The target is a DUF3703 domain-containing protein from Sphingomonadaceae.

Target sequence: MITSTAKPLTRTIVAPLLRDQYRLFRESSRTGDEAAAWRALEWEHILSQPYMGAHLASHWHMFRYAIELGDSREAAGQVVRFLLVPLGSLTGRLPAGNNGRARVSAFDPMPMPEGLAVLIEAARSAAERDA

Starting nanobody, numbered sequentially along the chain: QVQLVESGGGSVQAGGSLRLSCAASGTISSFRIMGWFRQAPGKEREGVAALFISLDVPYYADSVKGRFTVSLDNAKNTVYLQMNSLKPEDTALYYCAADRLYNIEFSDASSWAYWGQGTQVTVSA

Structure prediction before any mutation:
Amino acid sequence: MITSTAKPLTRTIVAPLLRDQYRLFRESSRTGDEAAAWRALEWEHILSQPYMGAHLASHWHMFRYAIELGDSREAAGQVVRFLLVPLGSLTGRLPAGNNGRARVSAFDPMPMPEGLAVLIEAARSAAERDA
Amino acid sequence: QVQLVESGGGSVQAGGSLRLSCAASGTISSFRIMGWFRQAPGKEREGVAALFISLDVPYYADSVKGRFTVSLDNAKNTVYLQMNSLKPEDTALYYCAADRLYNIEFSDASSWAYWGQGTQVTVSA
């Protein structure tokens, strides 16, 4: 087993990834592909957690989409999640891999999606290339 | 609507090189990711390499890292796979694949939306 001590991702590296996930969400929701739209928002949430502004925006995006879908449980949960963001940022309690969905505890770490783990590793490689 | 056309396959002795091409029928900027899969006889289709288009960042399976290189020519709407130091175990039918989404699973061929017809690569001992 290889244990990797990887460089932390910088905001410069993460920002384009966040924009891409939001764009994918917009495209997927426009075509009615709900599963792909939620997957994009979930990946956006995972990437956004270290950055309070992006983290708040992620929950706002999930809230709006839940309203568009008429999912009142998801919408209410997103309000709660949105309000918890400053607490998580101030305490450092940002559970790794948490997808941000209302039916998941805000405090539970989750396995990283394999495709997102690959994307993050590619972004780290790009950072070393450009350094 | 969208078509991917592979070329460049063939036969080569171990240690040799081949360059595969995948031309897209639309502008390549409409895809977020393009990549290569391969399928050896009696085996499942497996991911080989991919390129995150807007990031210009490649990803490689461990079995080919250091030997294969993926690159993009925007002017020709074409993605290349340069295969060096080929081994007999690289023998397979190679497929170009693409998606308009980043959030596919690399190990799951069924998650990719667009596919070429494949080009045969044979590496003799």

All structures and outcomes here are computed predictions, not measurements.

Q: What does R32F do in the binder's CDR1?

A: The modelled interaction gets weaker. The binder's Arg32 sits near the like-charged Arg23 of the target. Phenylalanine removes that apparent repulsion, but the complex can no longer be placed reliably, so the cause is unclear. The start remains the running best.

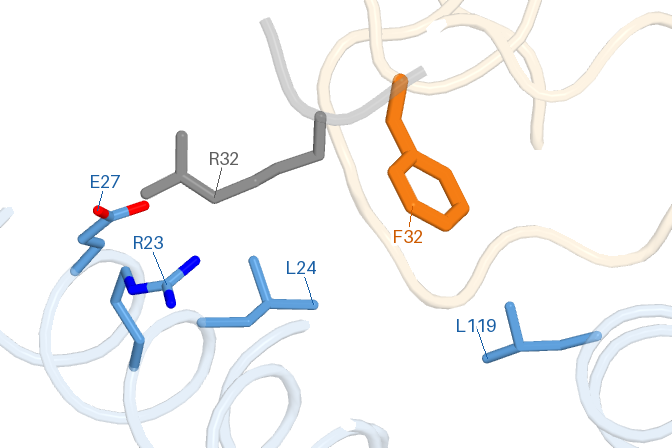
R32F near target Arg23, Leu24, Glu27 and Leu119, with the old side chain gray, the new one orange and target residues blue. In every panel, a dashed line is a polar contact in that particular model; the text counts only contacts that most of the models share.

Q: How do P58L and Y59F in CDR2 fare with S107D in CDR3?

A: Together they weaken the modelled interaction and are dropped. In the binder, Pro58 has no steady contact, Tyr59 rests on target Val118, and Ser107 hydrogen-bonds to target Glu114. Aspartate could repel that glutamate, but the variant's pose is uncertain and no single substitution can be blamed.

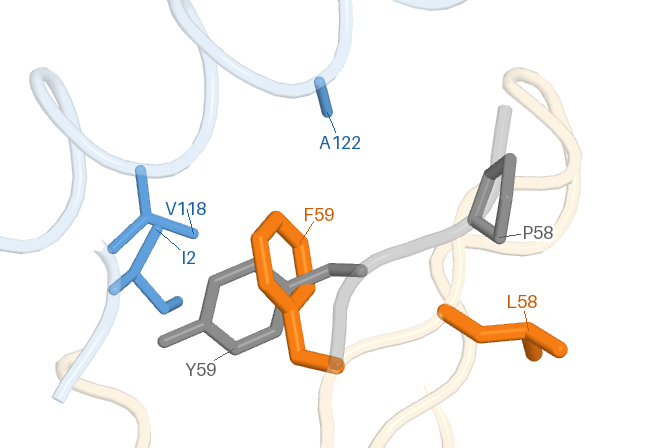
Y59F and P58L with target Ile2, Val118 and Ala122.

Q: What happens with R32H?

A: The modelled interaction stays about level, and the running best stands. Histidine, shorter and mostly neutral, avoids the like-charge pairing with target Arg23 and only grazes target Leu119. The binder's Tyr102 gains a hydrogen bond to that arginine, with no net benefit.

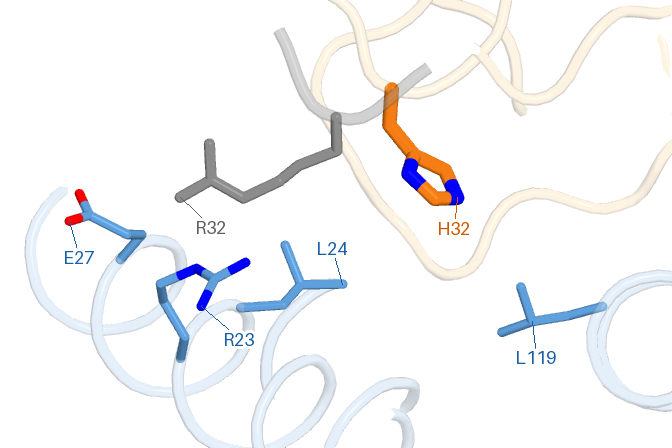
R32H with target Arg23, Leu24, Glu27 and Leu119.

Q: What comes of D56Y in CDR2 with R100T and E105T in CDR3?

A: A weaker modelled interaction, so none is kept. The binder's Asp56 makes a backbone hydrogen bond with target Arg129, and its Arg100 has no lasting contact. Its Glu105 bonds to the backbone of target Gly115, close to the like-charged Glu114. The variant yields no dependable pose to show which change matters.

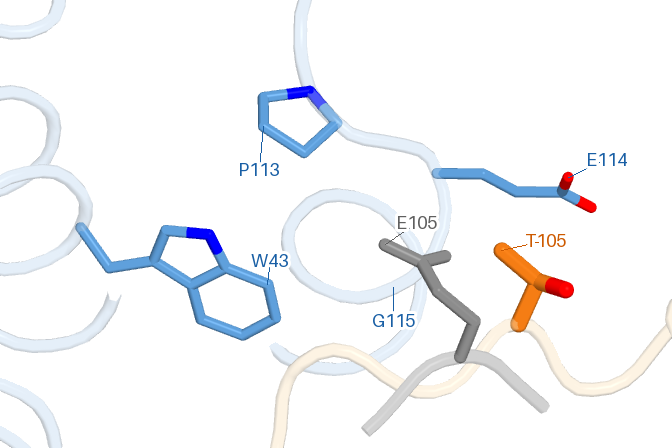
E105T with target Trp43, Pro113, Glu114 and Gly115.

Q: How does CDR3 respond to R100V, Y102W and S107Y?

A: The modelled interaction weakens, and the set is discarded. The binder's Tyr102 lies against target Asp20, and its Ser107 bonds to target Glu114. Larger rings may crowd these polar spots, though that is a guess without a trustworthy pose, and the loss of the binder's Arg100 could also contribute.

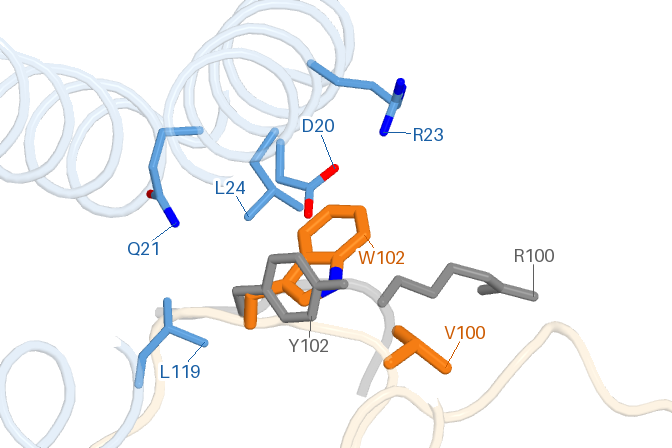
Y102W and R100V with target Asp20, Gln21, Arg23, Leu24 and Leu119.

Q: What does V57L do in CDR2?

A: The modelled interaction gets much stronger, making this the running best. Valine rests on target Ala122 and Ala126, whereas leucine rests on Ala122 and Ala123. Alanines leave room on a helix surface, which the longer hydrophobic side chain probably fills better.

Other contacts shift too. The binder's Leu55 meets target Asp20, its Tyr59 reaches target Glu121, and its Phe106 makes a backbone hydrogen bond with target Glu114. The binder's Asp56 and Leu101 lose their respective contacts with target Arg129 and Leu24.

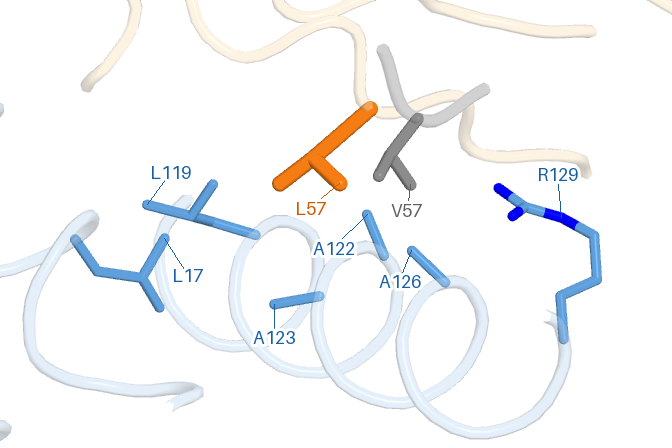
V57L with target Leu17, Leu119, Ala122, Ala123, Ala126 and Arg129.

Q: What follows from S54W and Y59M in CDR2 plus N103I in CDR3?

A: The modelled interaction is far weaker, and all three are left behind. The binder's Ser54 only brushes target Asp20, but its Tyr59 covers target Val118 and Glu121, and its Asn103 sits against target Arg39 and Trp43. Replacing both well-seated polar side chains may be costly, although the variant is too poorly placed to tell.

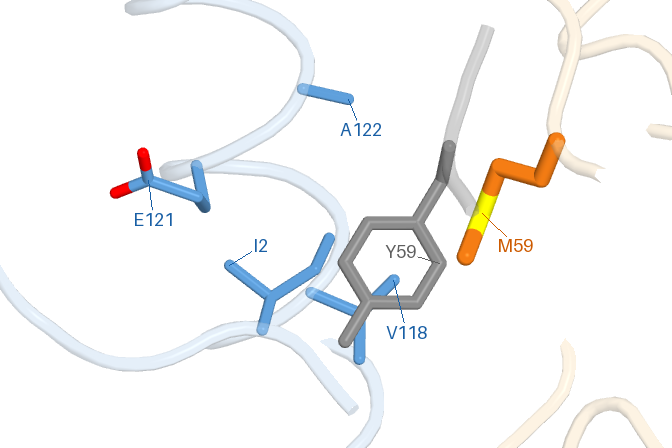
Y59M with target Ile2, Val118, Glu121 and Ala122.

Q: What is the effect of L55N in CDR2?

A: It sharply weakens the modelled interaction and is not kept. Leucine presses against target Asp20, while asparagine hydrogen-bonds to it, and the binder's Arg32 loses its like-charge pairing with target Arg23. Both changes sound helpful, but a bond that competes with water probably cannot repay the lost nonpolar packing.

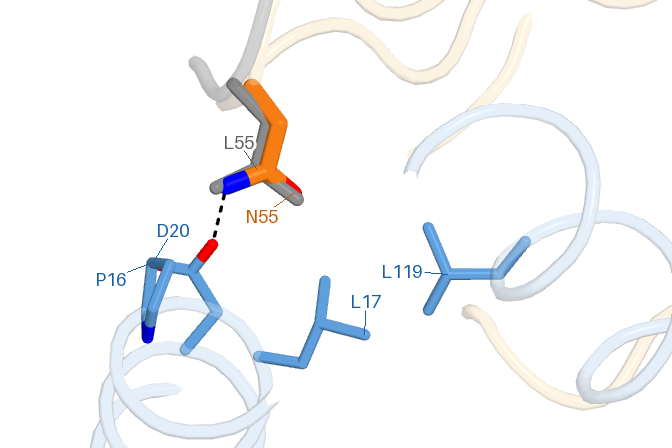
L55N with target Pro16, Leu17, Asp20 and Leu119.

Q: And L55K combined with Y102L and N103V?

A: The modelled interaction gets much weaker, leaving the running best unchanged. The binder's Leu55 and Tyr102 both lean on target Asp20, the tyrosine also hydrogen-bonding to it, while its Asn103 meets target Arg39 and Trp43. Lysine might pair with the aspartate, but leucine and valine have no side-chain groups for hydrogen bonding. No reliable pose emerges to separate these effects.

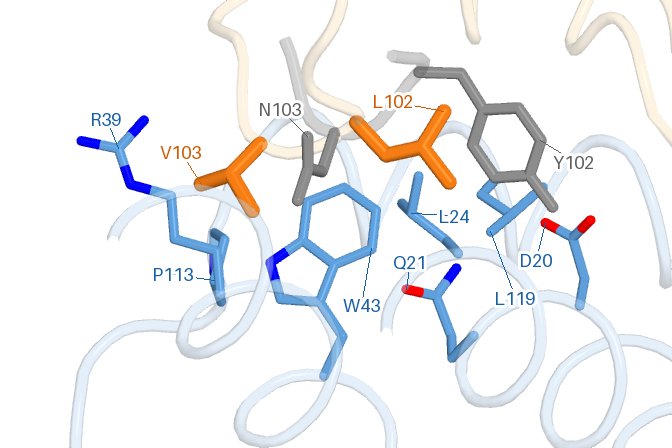
Y102L and N103V with target Asp20, Gln21, Leu24, Arg39 and Trp43.

Q: How do S54F in CDR2 and L101N and I104F in CDR3 work out?

A: They strengthen the modelled interaction, and all join the running best. The binder's Phe54 lies on target Arg23, where serine only skimmed Asp20. Its Asn101 keeps leucine's contact with target Ala36 and adds Leu24. Its Phe104 settles on target Gly115, which isoleucine hardly reached, and its Arg32 now meets target Leu24. Flat rings can suit both an arginine's face and the open space over a glycine, but the credit belongs to the group.

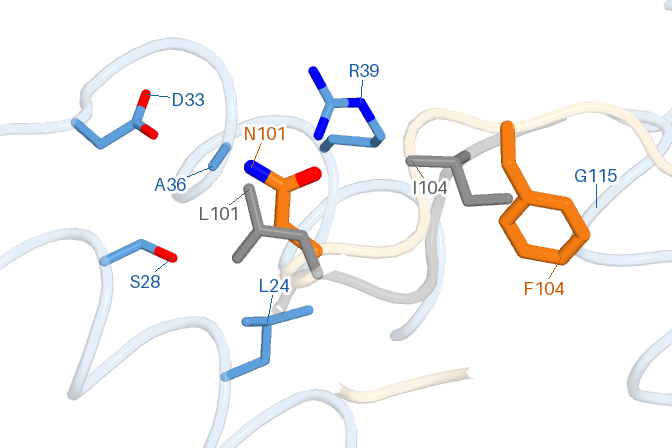
L101N and I104F with target Leu24, Ser28, Ala36, Arg39 and Gly115.

Q: What does P58T do in CDR2?

A: It leaves the modelled interaction essentially unchanged and is not adopted. Proline and threonine both just brush target Ala122 and Arg129, suggesting a position at the rim of the interface.

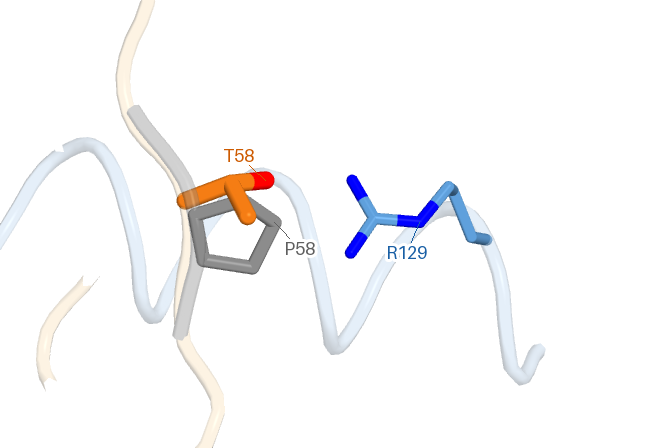
P58T with target Arg129.

Q: What about E105P in CDR3?

A: The modelled interaction gets stronger, and proline enters the running best. Glutamate presses against target Glu114, putting negative charges together, while proline only lightly touches target Glu114 and Gly115.

The binder's Tyr102 trades packing on target Gln21 for a hydrogen bond. Its Asn103 also bonds to that glutamine and makes a backbone bond with target Arg39, although its Phe104 eases off target Gly115. Proline may both relieve repulsion and hold the loop in a useful shape.

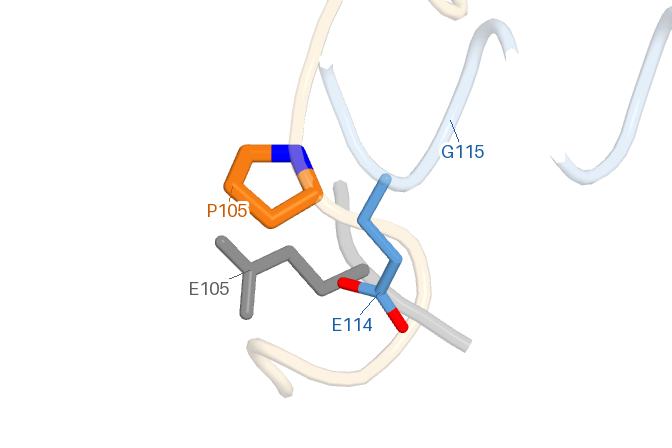
E105P with target Glu114 and Gly115.

Q: How does F104N fare in CDR3?

A: The modelled interaction becomes far weaker, so phenylalanine stays. The ring only grazes target Trp43 and Gly115, and asparagine still grazes the glycine, so direct contacts explain little. However, the binder's Tyr102 comes off target Leu24, and its Asn103 loses its bonds with target Gln21 and Arg39. A bulky hydrophobic residue here may brace the loop.

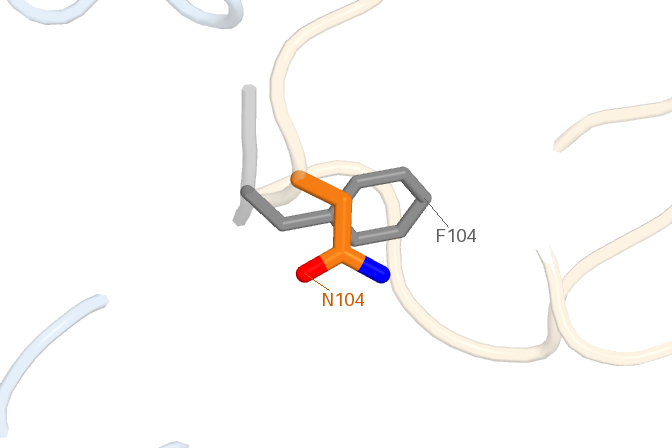
Close-up of F104N.

Q: What results from R32S, N101L and P105N together?

A: The modelled interaction gets weaker, and the set is dropped. The binder's Arg32 by now forms salt bridges with target Asp20 and Glu27 and rests on Leu24, whereas serine scarcely reaches target Arg23 and Leu24. The binder's Leu101 and Asn105 make firmer contact than their predecessors, with target Ala36 and Glu114 respectively, and its Phe54 closes on target Arg23.

Meanwhile, the binder's Tyr102 stops packing on target Asp20, and both it and Asn103 lose their bonds to target Gln21. These losses plausibly outweigh the gains, but cannot be assigned to one substitution.

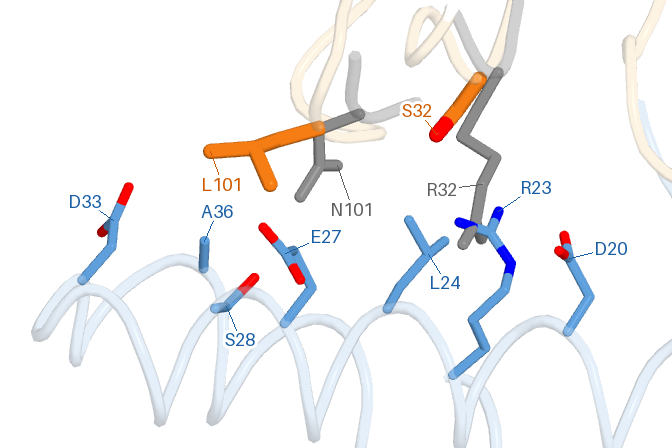
R32S and N101L with target Asp20, Arg23, Leu24, Glu27 and Ala36.

Q: What does P58T do on the present running best?

A: Again the modelled interaction holds about steady, and proline stays. Either side chain makes only glancing contact with target Ala122 and Arg129.

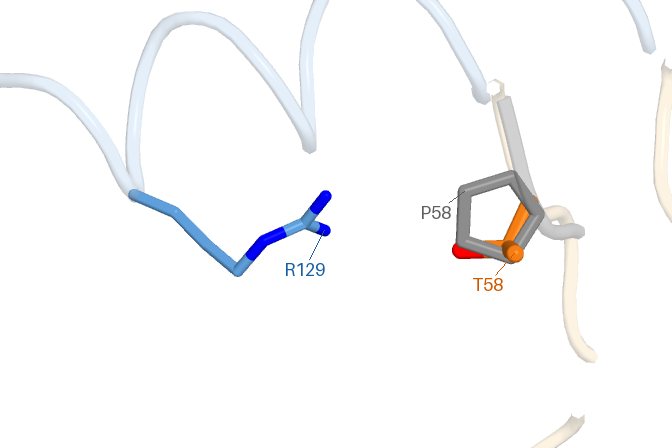
P58T beside target Arg129.

Q: What happens with Y59F alone?

A: The modelled interaction weakens greatly, and tyrosine is retained. Without the hydroxyl, the ring keeps target Val118 but loses Glu121. The binder's Leu55, Tyr102 and Ser107 also lose contacts with target Leu17, Leu24 and Glu114, respectively. The polar tip may help seat the binder beside the glutamate, although no hydrogen bond is seen there.

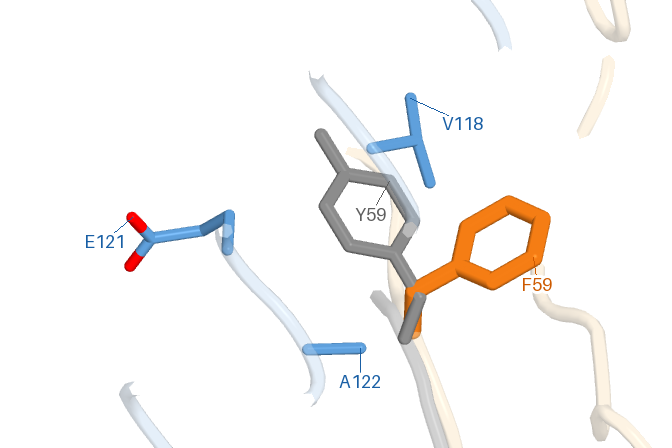
Y59F with target Val118, Glu121 and Ala122.

Q: And P105N alone?

A: It gives a weaker modelled interaction, so proline remains. Asparagine lies more firmly against target Glu114, the binder's Phe104 returns to target Gly115, and its Tyr102 packs on target Gln21. Yet the binder's Tyr102 and Asn103 lose their hydrogen bonds to that glutamine, and the backbone bond with target Arg39 goes too. Since asparagine is also uncharged, proline probably contributes loop shape beyond any charge relief.

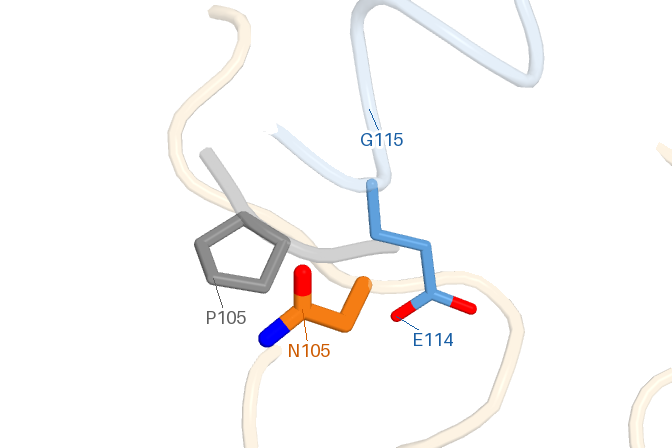
P105N with target Glu114 and Gly115.

The overall best design carries S54F, V57L, L101N, I104F and E105P, with a confidently modelled interaction far stronger than the start's.

Final sequence: QVQLVESGGGSVQAGGSLRLSCAASGTISSFRIMGWFRQAPGKEREGVAALFIFLDLPYYADSVKGRFTVSLDNAKNTVYLQMNSLKPEDTALYYCAADRNYNFPFSDASSWAYWGQGTQVTVSA

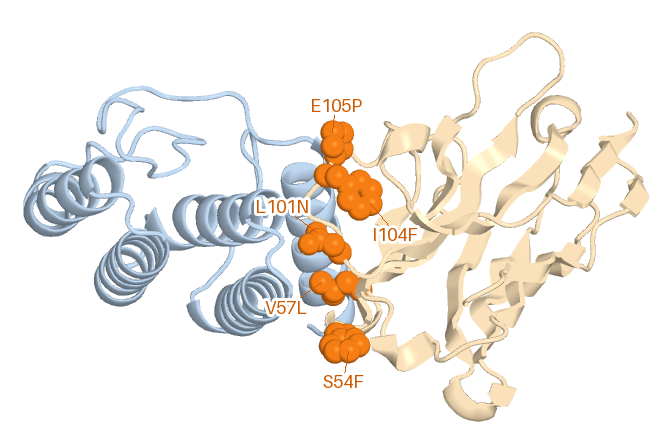
The final complex, with the target pale blue, the binder pale orange and side chains that differ from the start as orange spheres.

Q: What does this target want from a binder?

A: The predictions favor hydrophobic CDR2 side chains against the target's helices: the binder's Phe52 on Val118, Leu119 and Ala122, its Leu55 on Pro16, Leu17 and Asp20, and its Leu57 on Ala122 and Ala123. Binder position 59 needs tyrosine's ring and hydroxyl across target Val118 and Glu121.

In CDR3, they favor hydrogen-bonding side chains: the binder's Tyr102 at target Asp20 and Gln21, its Asn103 at target Gln21 and Arg39, and its Ser107 at target Glu114. The binder's Phe106 covers target Val118, while its Phe104 and Pro105 appear to support the loop. In CDR1, Arg32 pairs with target Asp20 and Glu27, though histidine does about as well in the starting design.

The predictions argue against asparagine at binder positions 55, 104 and 105, phenylalanine at 32 or 59, and probably negative charge beside target Glu114.